# Designing a minibinder against a molybdenum cofactor guanylyltransferase

The binder covers a surface made mostly of loops on a probable bacterial molybdenum cofactor guanylyltransferase. A stretch mixing charged residues with isoleucines lies beside a patch of tryptophan, proline and valine. Every structure and outcome here is computed, and none comes from a binding experiment.

The target sequence is: MRVSLQSLSRANNPSPQPSPLQEGERRNSCCKLTAVLLAGGESRRMGRDKATIIIRGKPLWEHQLEKLRTLEPEQLFVSARIDPSWRPGDVHFVADTAPSRGPLSGLAASIGRTTTSHLLALAVDMPWMSKTYLEFLCAQIESGCGVVPKIGDRAEPLAAIYPREANGDFRNVLTGADFSLQPLVRRLVDTEKLREISVTEEEQKLFWNVNELSDLTAL

The starting binder, a helical protein of 89 residues, is: MSQIQRAFQERYRGYSEEQARRPIRKYVEELKEDNNLDLSDSEIDEITSALYNYFTSDEDNTSPLERFDFGGLSVDDVIIAIAIYLLSN

Here is the predicted structure of the unmutated complex.
């Protein structure tokens, strides 16, 4: 099944154009994607990389990359501190900037290497995220403006789409003392580089993170 | 009760034990195949029962699973993996 932004937008827009190019294709060609799988900062304390756990005959990292491939991105990255041994040869490695500041470092490095209008990010340890929801996010982007899901007061920056124009904002945060993503996302929303998308109660499980679930098993 | 225990109970609300055990057993069989585990059918049944009891419990008690050899996966890894298996689209 082919995934495209055309299938998620208003389909019939009769334009008063002298020689109409296909309107749906024009909408898709204005916003192009790079996608990154954020694989940095994983399970060192666990002794095993959870990205390699086999689910339905494939490792988790492969499941996550398959979701990204369905979006047909122009570029596909894996971001980590060290080049993962499992990275496929057709996926480009993006090293975190040293010293690594968690997911911020991977996002900043990736957006700095992005040649398309937008960068879609997905955490490797967010395995419940679906291709359908990612497609829904893709349908919401506009030139110069990405989308970030929000659950209550908290944004979900590790399953979001950033505009290329956010590069400077990511770099500025790396030069400061606070590497939290929530204040950065708030600033991007306030400057209209991100639009917030409310997450429904039924959708919240899509954003579960395996590292957070292990904290919950203690109680 | 953990988030995955709560989610399992919501997902299988109204199901009989037999109906809810079926996907768990299917996962255990796949785990055996994927990891070349030397598990008998009896052990598969025991693991299935222990996982079902874990997911329907209010407590995070993994003790019944700790006697099995999961080929280098920890019990927590197995619980996370089956939660992904059962609760994904």
């Amino acid at each position: 099944m082919r995934v495209s932004l055309q299938s998620l937008s208003r389909a019939n827009n009769p334009s008063p154009q002298p020689s109409p190019l296909q309107e749906g294709e024009r909408r898709n060609s204005c916003c192009k994607l790079t996608a990154v799988l954020l694989a940095g900062g994983e399970s060192r304390r666990m002794g095993r990389d959870k990205a390699t756990i086999i689910i339905r005959g494939k490792p988790l990292w492969e499941h996550q990359l398959e979701k990204l491939r369905t979006l047909e991105p122009e570029q596909l990255f894996v971001s980590a501190r060290i080049d993962p041994s499992w990275r496929p040869g057709d996926v480009h490695f993006v090293a975190d900037t040293a010293p690594s500041r968690g997911p911020l470092s991977g996002l900043a490095a990736s957006i700095g290497r992005t040649t398309t209008s937008h960068l879609l990010a997905l955490a490797v340890d967010m395995p419940w995220m679906s291709k359908t929801y990612l497609e829904f996010l893709c349908a919401q982007i506009e030139s110069g403006c990405g989308v970030v899901p929000k659950i209550g007061d908290r944004a979900e920056p590790l399953a979001a789409i950033y505009p290329r124009e956010a590069n400077g904002d990511f770099r500025n945060v790396l030069t400061g003392a606070d590497f939290s993503l929530q204040p950065l996302v708030r600033r991007l929303v306030d400057t209209e580089k991100l639009r917030e998308i409310s997450v429904t109660e039924e959708e919240q499980k899509l954003f579960w993170n395996v590292n957070e679930l292990s904290d919950l098993t203690a109680l | 009760m953990s988030q995955i225990q709560r989610a399992f109970q919501e997902r299988y609300r109204g199901y009989s034990e037999e109906q809810a055990r079926r996907p768990i057993r299917k996962y255990v069989e796949e785990l055996k195949e994927d990891n070349n585990l030397d598990l008998s059918d009896s052990e598969i049944d025991e693991i299935t029962s222990a996982l079902y009891n874990y997911f329907t419990s209010d407590e995070d008690n993994t003790s019944p699973l700790e006697r099995f050899d999961f080929g280098g996966l920890s019990v927590d890894d197995v619980i996370i993996a089956i939660a992904i298996y059962l609760l994904s689209n």

Each trial alters the working design, meaning the best so far. Changes are always in the binder, and the residues they touch belong to the target.

## Helices 1 and 4 around the target's tryptophans

Trial 1 makes A7V/D60S/A83Y. In helix 1, A7 rests on target W208, while loop residue D60 lies against T217 and A83 in helix 4 grazes W128. The combination is predicted to weaken binding greatly. No reliable bound arrangement emerges, so crowding by valine or tyrosine is only a guess.

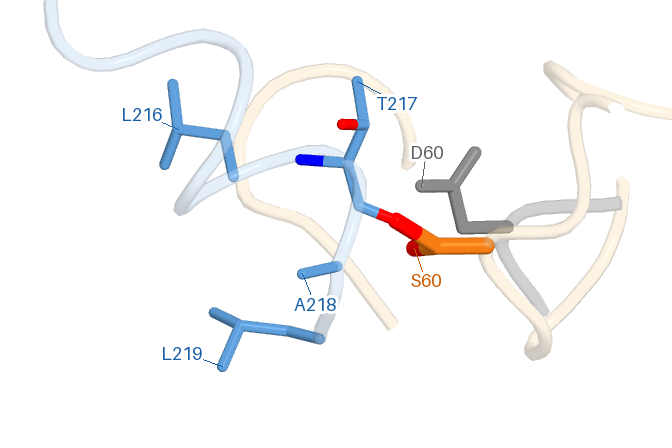
D60S near target L216, T217 and A218, with the old side chain gray, the new one orange and target residues blue. Each close-up shows one of several predicted models, with close polar atoms joined by dashes; some don't hold up in repeat predictions, and the text doesn't count them.

Trial 2 tries Q3R/Y54W/L87A. Binder Q3 lies on target W208, L213 and L216, Y54 in helix 3 has no lasting contact, and L87 hydrogen-bonds through its backbone to K205. Computed binding goes down. The binder shifts, R3 keeps W208 and forms a salt bridge with E212, and A87 meets W128. The new charge pair may not repay the lost leucine contacts, though the three changes cannot be separated.

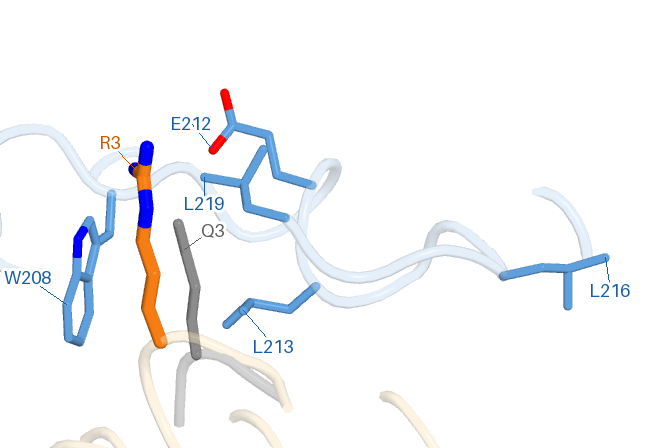
Q3R beside target W208, E212, L213 and L216.

Trial 3 is I4T/D77R/I84K. Binder I4 touches target L213, D77 pairs with K50 and touches I53, and I84 nestles among I55, P127 and W128. This variant underperforms badly in silico and yields no dependable complex. Plausibly, arginine repels K50 and lysine puts a charge into a greasy pocket.

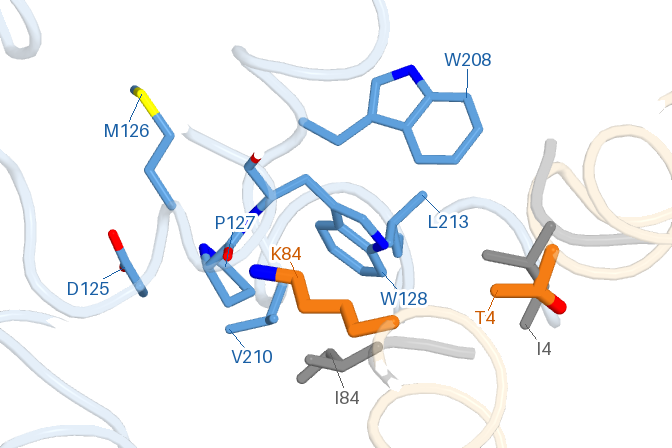
I84K and I4T, laid onto the earlier design's pose, near target P127, W128, W208 and L213.

## The binder loop facing R48, and its neighbors

Trial 4 makes one change, L73Y, at a loop leucine that only brushes target R48. Computed binding goes up sharply, and this becomes the working design. The tyrosine lies against R48, T52 and I53, hydrogen-bonding to R48 and T52 and to the backbone of T52 and I53. The binder also shifts, bringing its L31 onto I53 and its N35 onto I54. A ring tipped with a hydroxyl probably suits this partly polar site because it can both pack and hydrogen-bond.

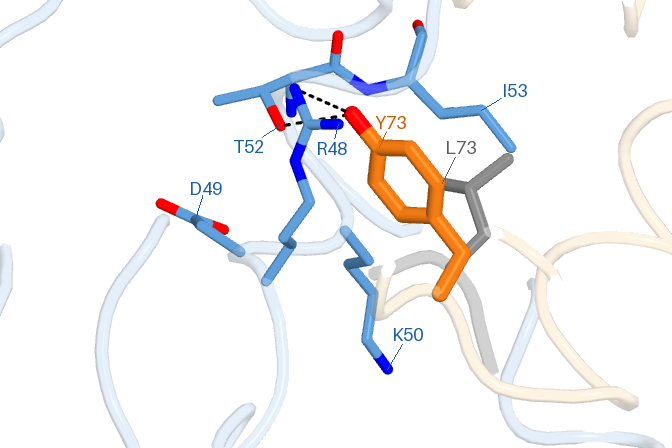
L73Y, with the old binder laid onto the new pose, beside target R48, T52 and I53.

Trial 5 combines A20I/D60N/Y73L. Binder A20 in helix 2 has no stable contact, D60 skims target L213 and S214, and Y73 holds the network just described. The result is predicted to weaken binding severely. L73 keeps only packing against R48, the binder moves, and I20 and N60 add almost nothing. Given trial 4, removing the tyrosine is the likeliest cause.

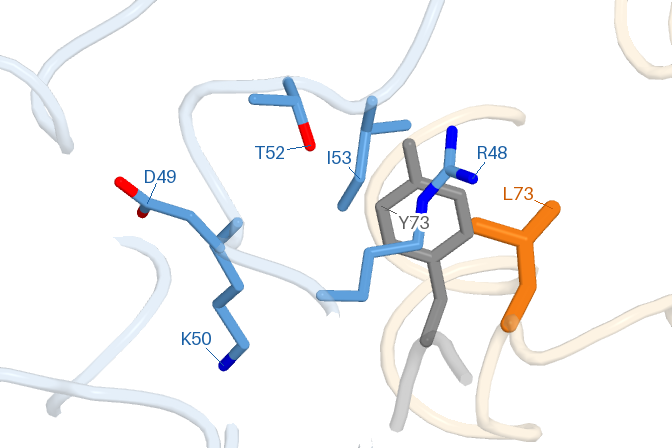
Y73L next to target R48, T52 and I53.

Trial 6 turns to helix 4 with D76S/I79L/I84M. Neither D76 nor I79 has a regular partner, while I84 sits among target I55, P127 and W128. Computed binding falls a long way. M84 keeps the same neighbors and S76 reaches V210, but binder I4 leaves L213 and D34 loses a hydrogen bond to the G57 backbone. Flexible methionine may fit less snugly than isoleucine, although the contacts do not clearly explain so large a drop.

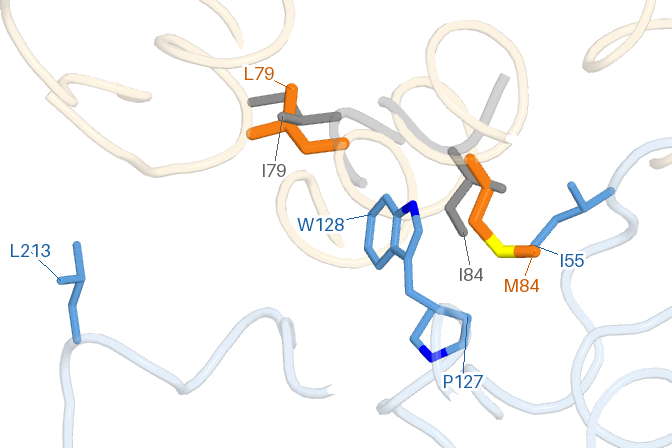
I84M and I79L with target I55, P127, W128 and L213.

Trial 7 tests G72L alone. This loop glycine makes a backbone-to-backbone hydrogen bond with target R48. In silico, the leucine underperforms by a wide margin. The bond disappears, L72 hardly reaches R48, and binder N35 loses its bond to the I54 backbone. Glycine probably permits a backbone shape or close approach that leucine cannot.

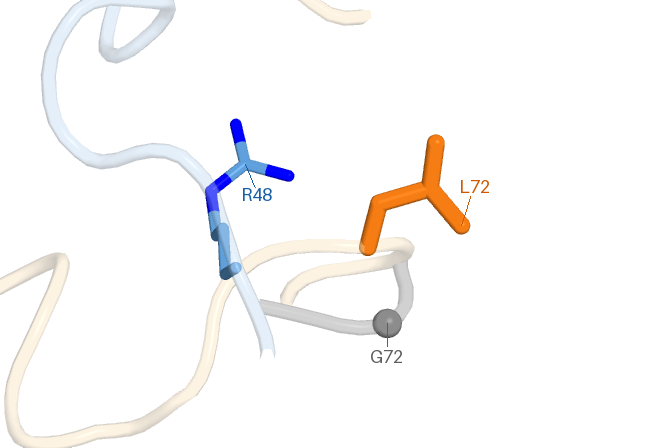
G72L beside target R48, with the old binder laid onto the new pose.

## Helix 4 across K50, V210 and W128

Trial 8 is D77E, lengthening an acid that now simply rests against target K50. It is predicted to weaken binding. E77 also leans on K50 without forming a salt bridge. The contacts offer no explanation, but a longer reach toward the lysine evidently does not help in the model.

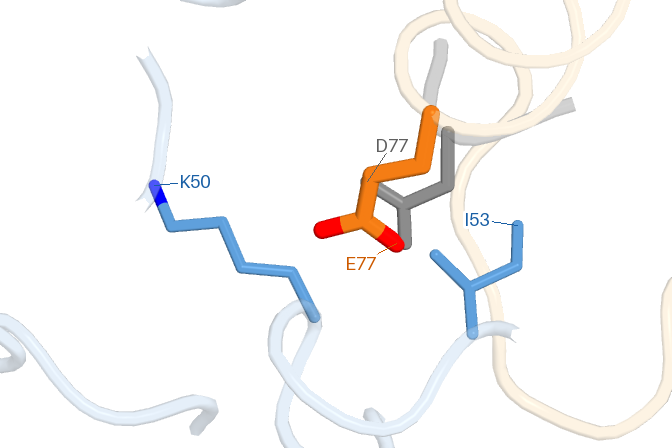
D77E near target K50 and I53.

Trial 9 brings Q3N/D77L/S88D. Binder Q3 touches and hydrogen-bonds to target W208, D77 lies on K50, and S88 grazes R56 and W128. The variant outperforms the working design in silico, and all three changes carry forward. L77 spans K50, I53 and V210, N3 stays on W208 without the hydrogen bond, and D88 meets W128. Leucine may suit the hydrophobic neighbors and the lysine's carbon chain better than an acid does, but no trial isolates it.

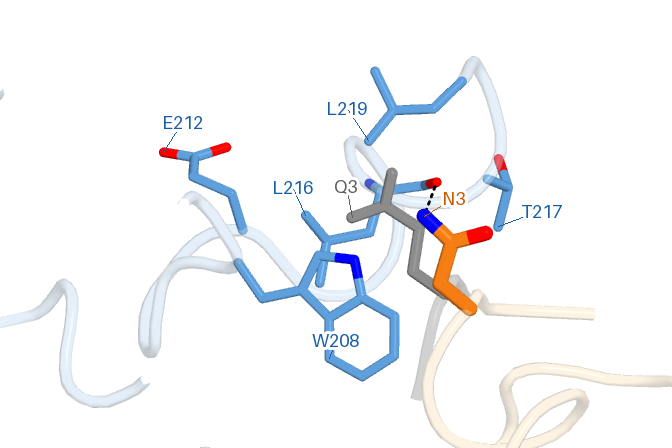
Q3N beside target W208, E212 and L216.

Trial 10 makes D34L/I80T/N89D. In helix 2, D34 rests on target I54, while I80 touches V210 and L213 and the terminal N89 brushes R56. Together they are predicted to strengthen binding, so the working design takes all three. L34 stays on I54, T80 keeps only V210, and D89 has no persistent contact. Leucine is a more natural partner for isoleucine than aspartate is, which could explain the gain, though the credit is shared.

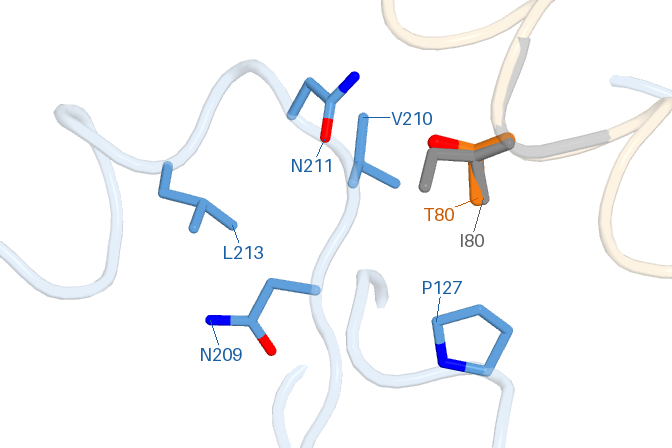
I80T among target P127, V210 and L213.

Trial 11 tries E30S/S74N/I84M. Binder E30 just reaches target R56, S74 has no steady partner, and I84 occupies the I55, P127 and W128 pocket. Computed binding goes down. S30 and N74 make no lasting contact, while M84 keeps the pocket and adds a backbone hydrogen bond to R56. Methionine has now appeared in two losing variants, suggesting a preference for isoleucine without proving it.

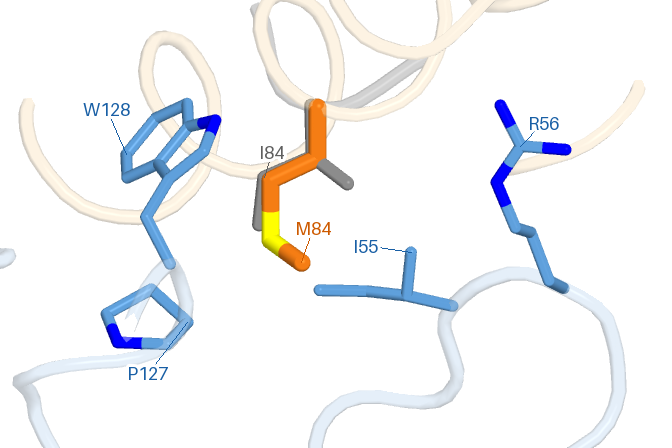
I84M with target I55, R56, P127 and W128.

Trial 12 is N35L/G71Y/T80Y. Binder N35 lies on target I54 and hydrogen-bonds to its backbone, G71 skims R48, and T80 touches V210. The set underperforms heavily in silico. Y80 spreads over W128, N209, V210 and L213, and Y71 engages R48, but L35 loses its hold. The binder shifts, and its Y73 gives up hydrogen bonds to R48 and the I53 backbone. The added bulk may push the binder away from its better interactions, and leucine cannot replace asparagine's side-chain hydrogen bond.

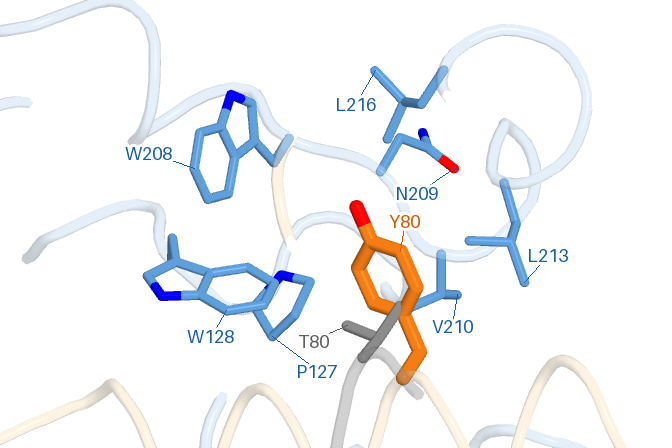
T80Y against target W128, N209, V210 and L213.

## The flanks at W208 and R56

Trial 13 makes N3L/A7M/D76Q. Binder N3 and A7 both lie on target W208, and D76 grazes V210 and N211. These changes are predicted to weaken binding substantially. L3 stays on W208, M7 reaches both tryptophans, and Q76 barely meets V210. The binder moves, breaking the bonds from its N35 and Y85 to the target backbone. Position 7 may have little room, as the A7V variant also hinted, though neither change was tested alone.

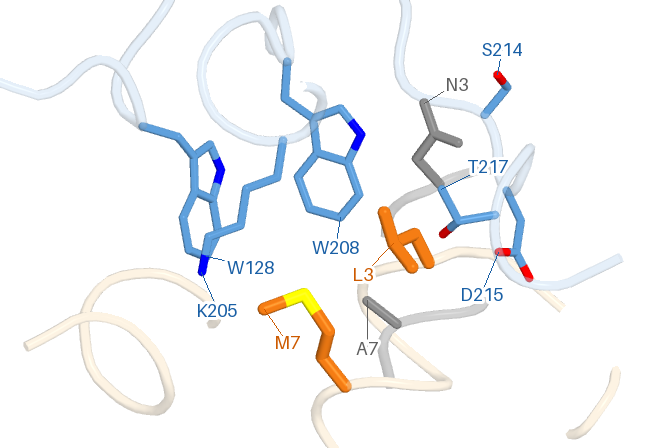
N3L and A7M near target W128, K205 and W208.

Trial 14 tests Y85E. This helix 4 tyrosine lies against target I55 and R56 and makes hydrogen bonds with R56 that involve the backbone. Computed binding is essentially unchanged, and the working design keeps tyrosine. E85 loses I55 but retains a bond to the R56 backbone and gains a salt bridge with that arginine. Charge pairing seems to compensate roughly for the lost ring.

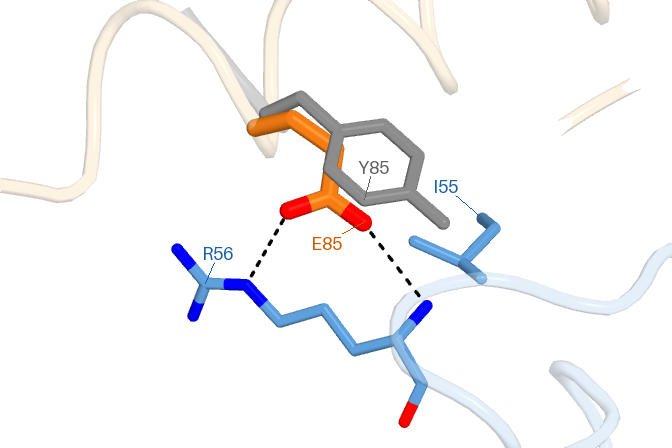
Y85E beside target I55 and R56.

Trial 15 combines N3I/S74H/T80L. Binder N3 touches target W208, S74 has no regular contact, and T80 sits on V210. The variant underperforms in silico. I3 adds L216, L80 adds P127 and W128, and H74 finds no partner. The contacts do not account for the decline, but as in trial 12, covering more surface from position 80 comes with no predicted gain.

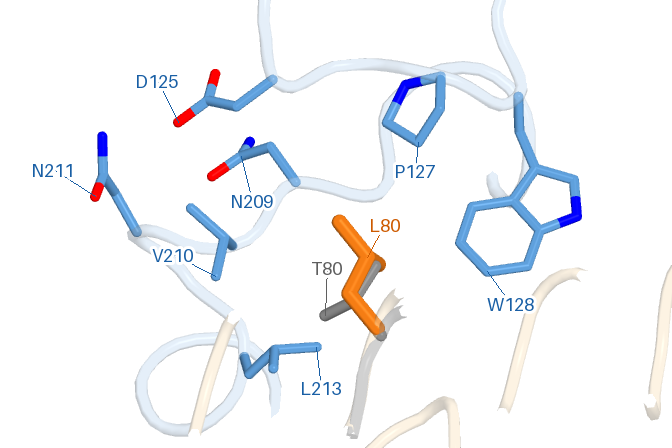
T80L among target P127, W128 and V210.

## The whole interface

The best design comes from trial 10 and carries Q3N/D34L/L73Y/D77L/I80T/S88D/N89D. Its modelled interface is confident, and it far outperforms the starting binder in silico.

Its sequence is: MSNIQRAFQERYRGYSEEQARRPIRKYVEELKELNNLDLSDSEIDEITSALYNYFTSDEDNTSPLERFDFGGYSVDLVITAIAIYLLDD

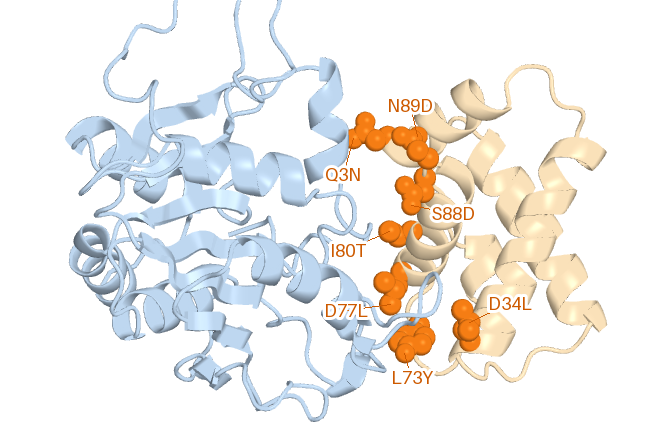
The final complex, with the target pale blue, the binder pale orange and side chains that differ from the start as orange spheres.

The predictions most clearly favor binder G72 and Y73 against the target stretch from R48 to I53. Glycine supplies a backbone hydrogen bond, and tyrosine combines packing with further hydrogen bonds. Both are supported by single changes.

With less direct evidence, they favor hydrophobic side chains on the target's isoleucines: binder L31 and L77 on I53, L34 on I54, and I84 in the pocket of I55, P127 and W128. Binder N35 provides a polar partner for the I54 backbone. Modest side chains appear sufficient at binder positions 3 and 7 against W208 and at 80 against V210, while position 85 accepts tyrosine or glutamate beside R56.

The modelled results argue against leucine at binder position 72 or 73 and glutamate at 77. More tentatively, they discourage positive charge at 77 or 84, methionine at 84, and extra bulk at 7 or 80, especially when new contacts displace hydrogen bonds to the target's backbone.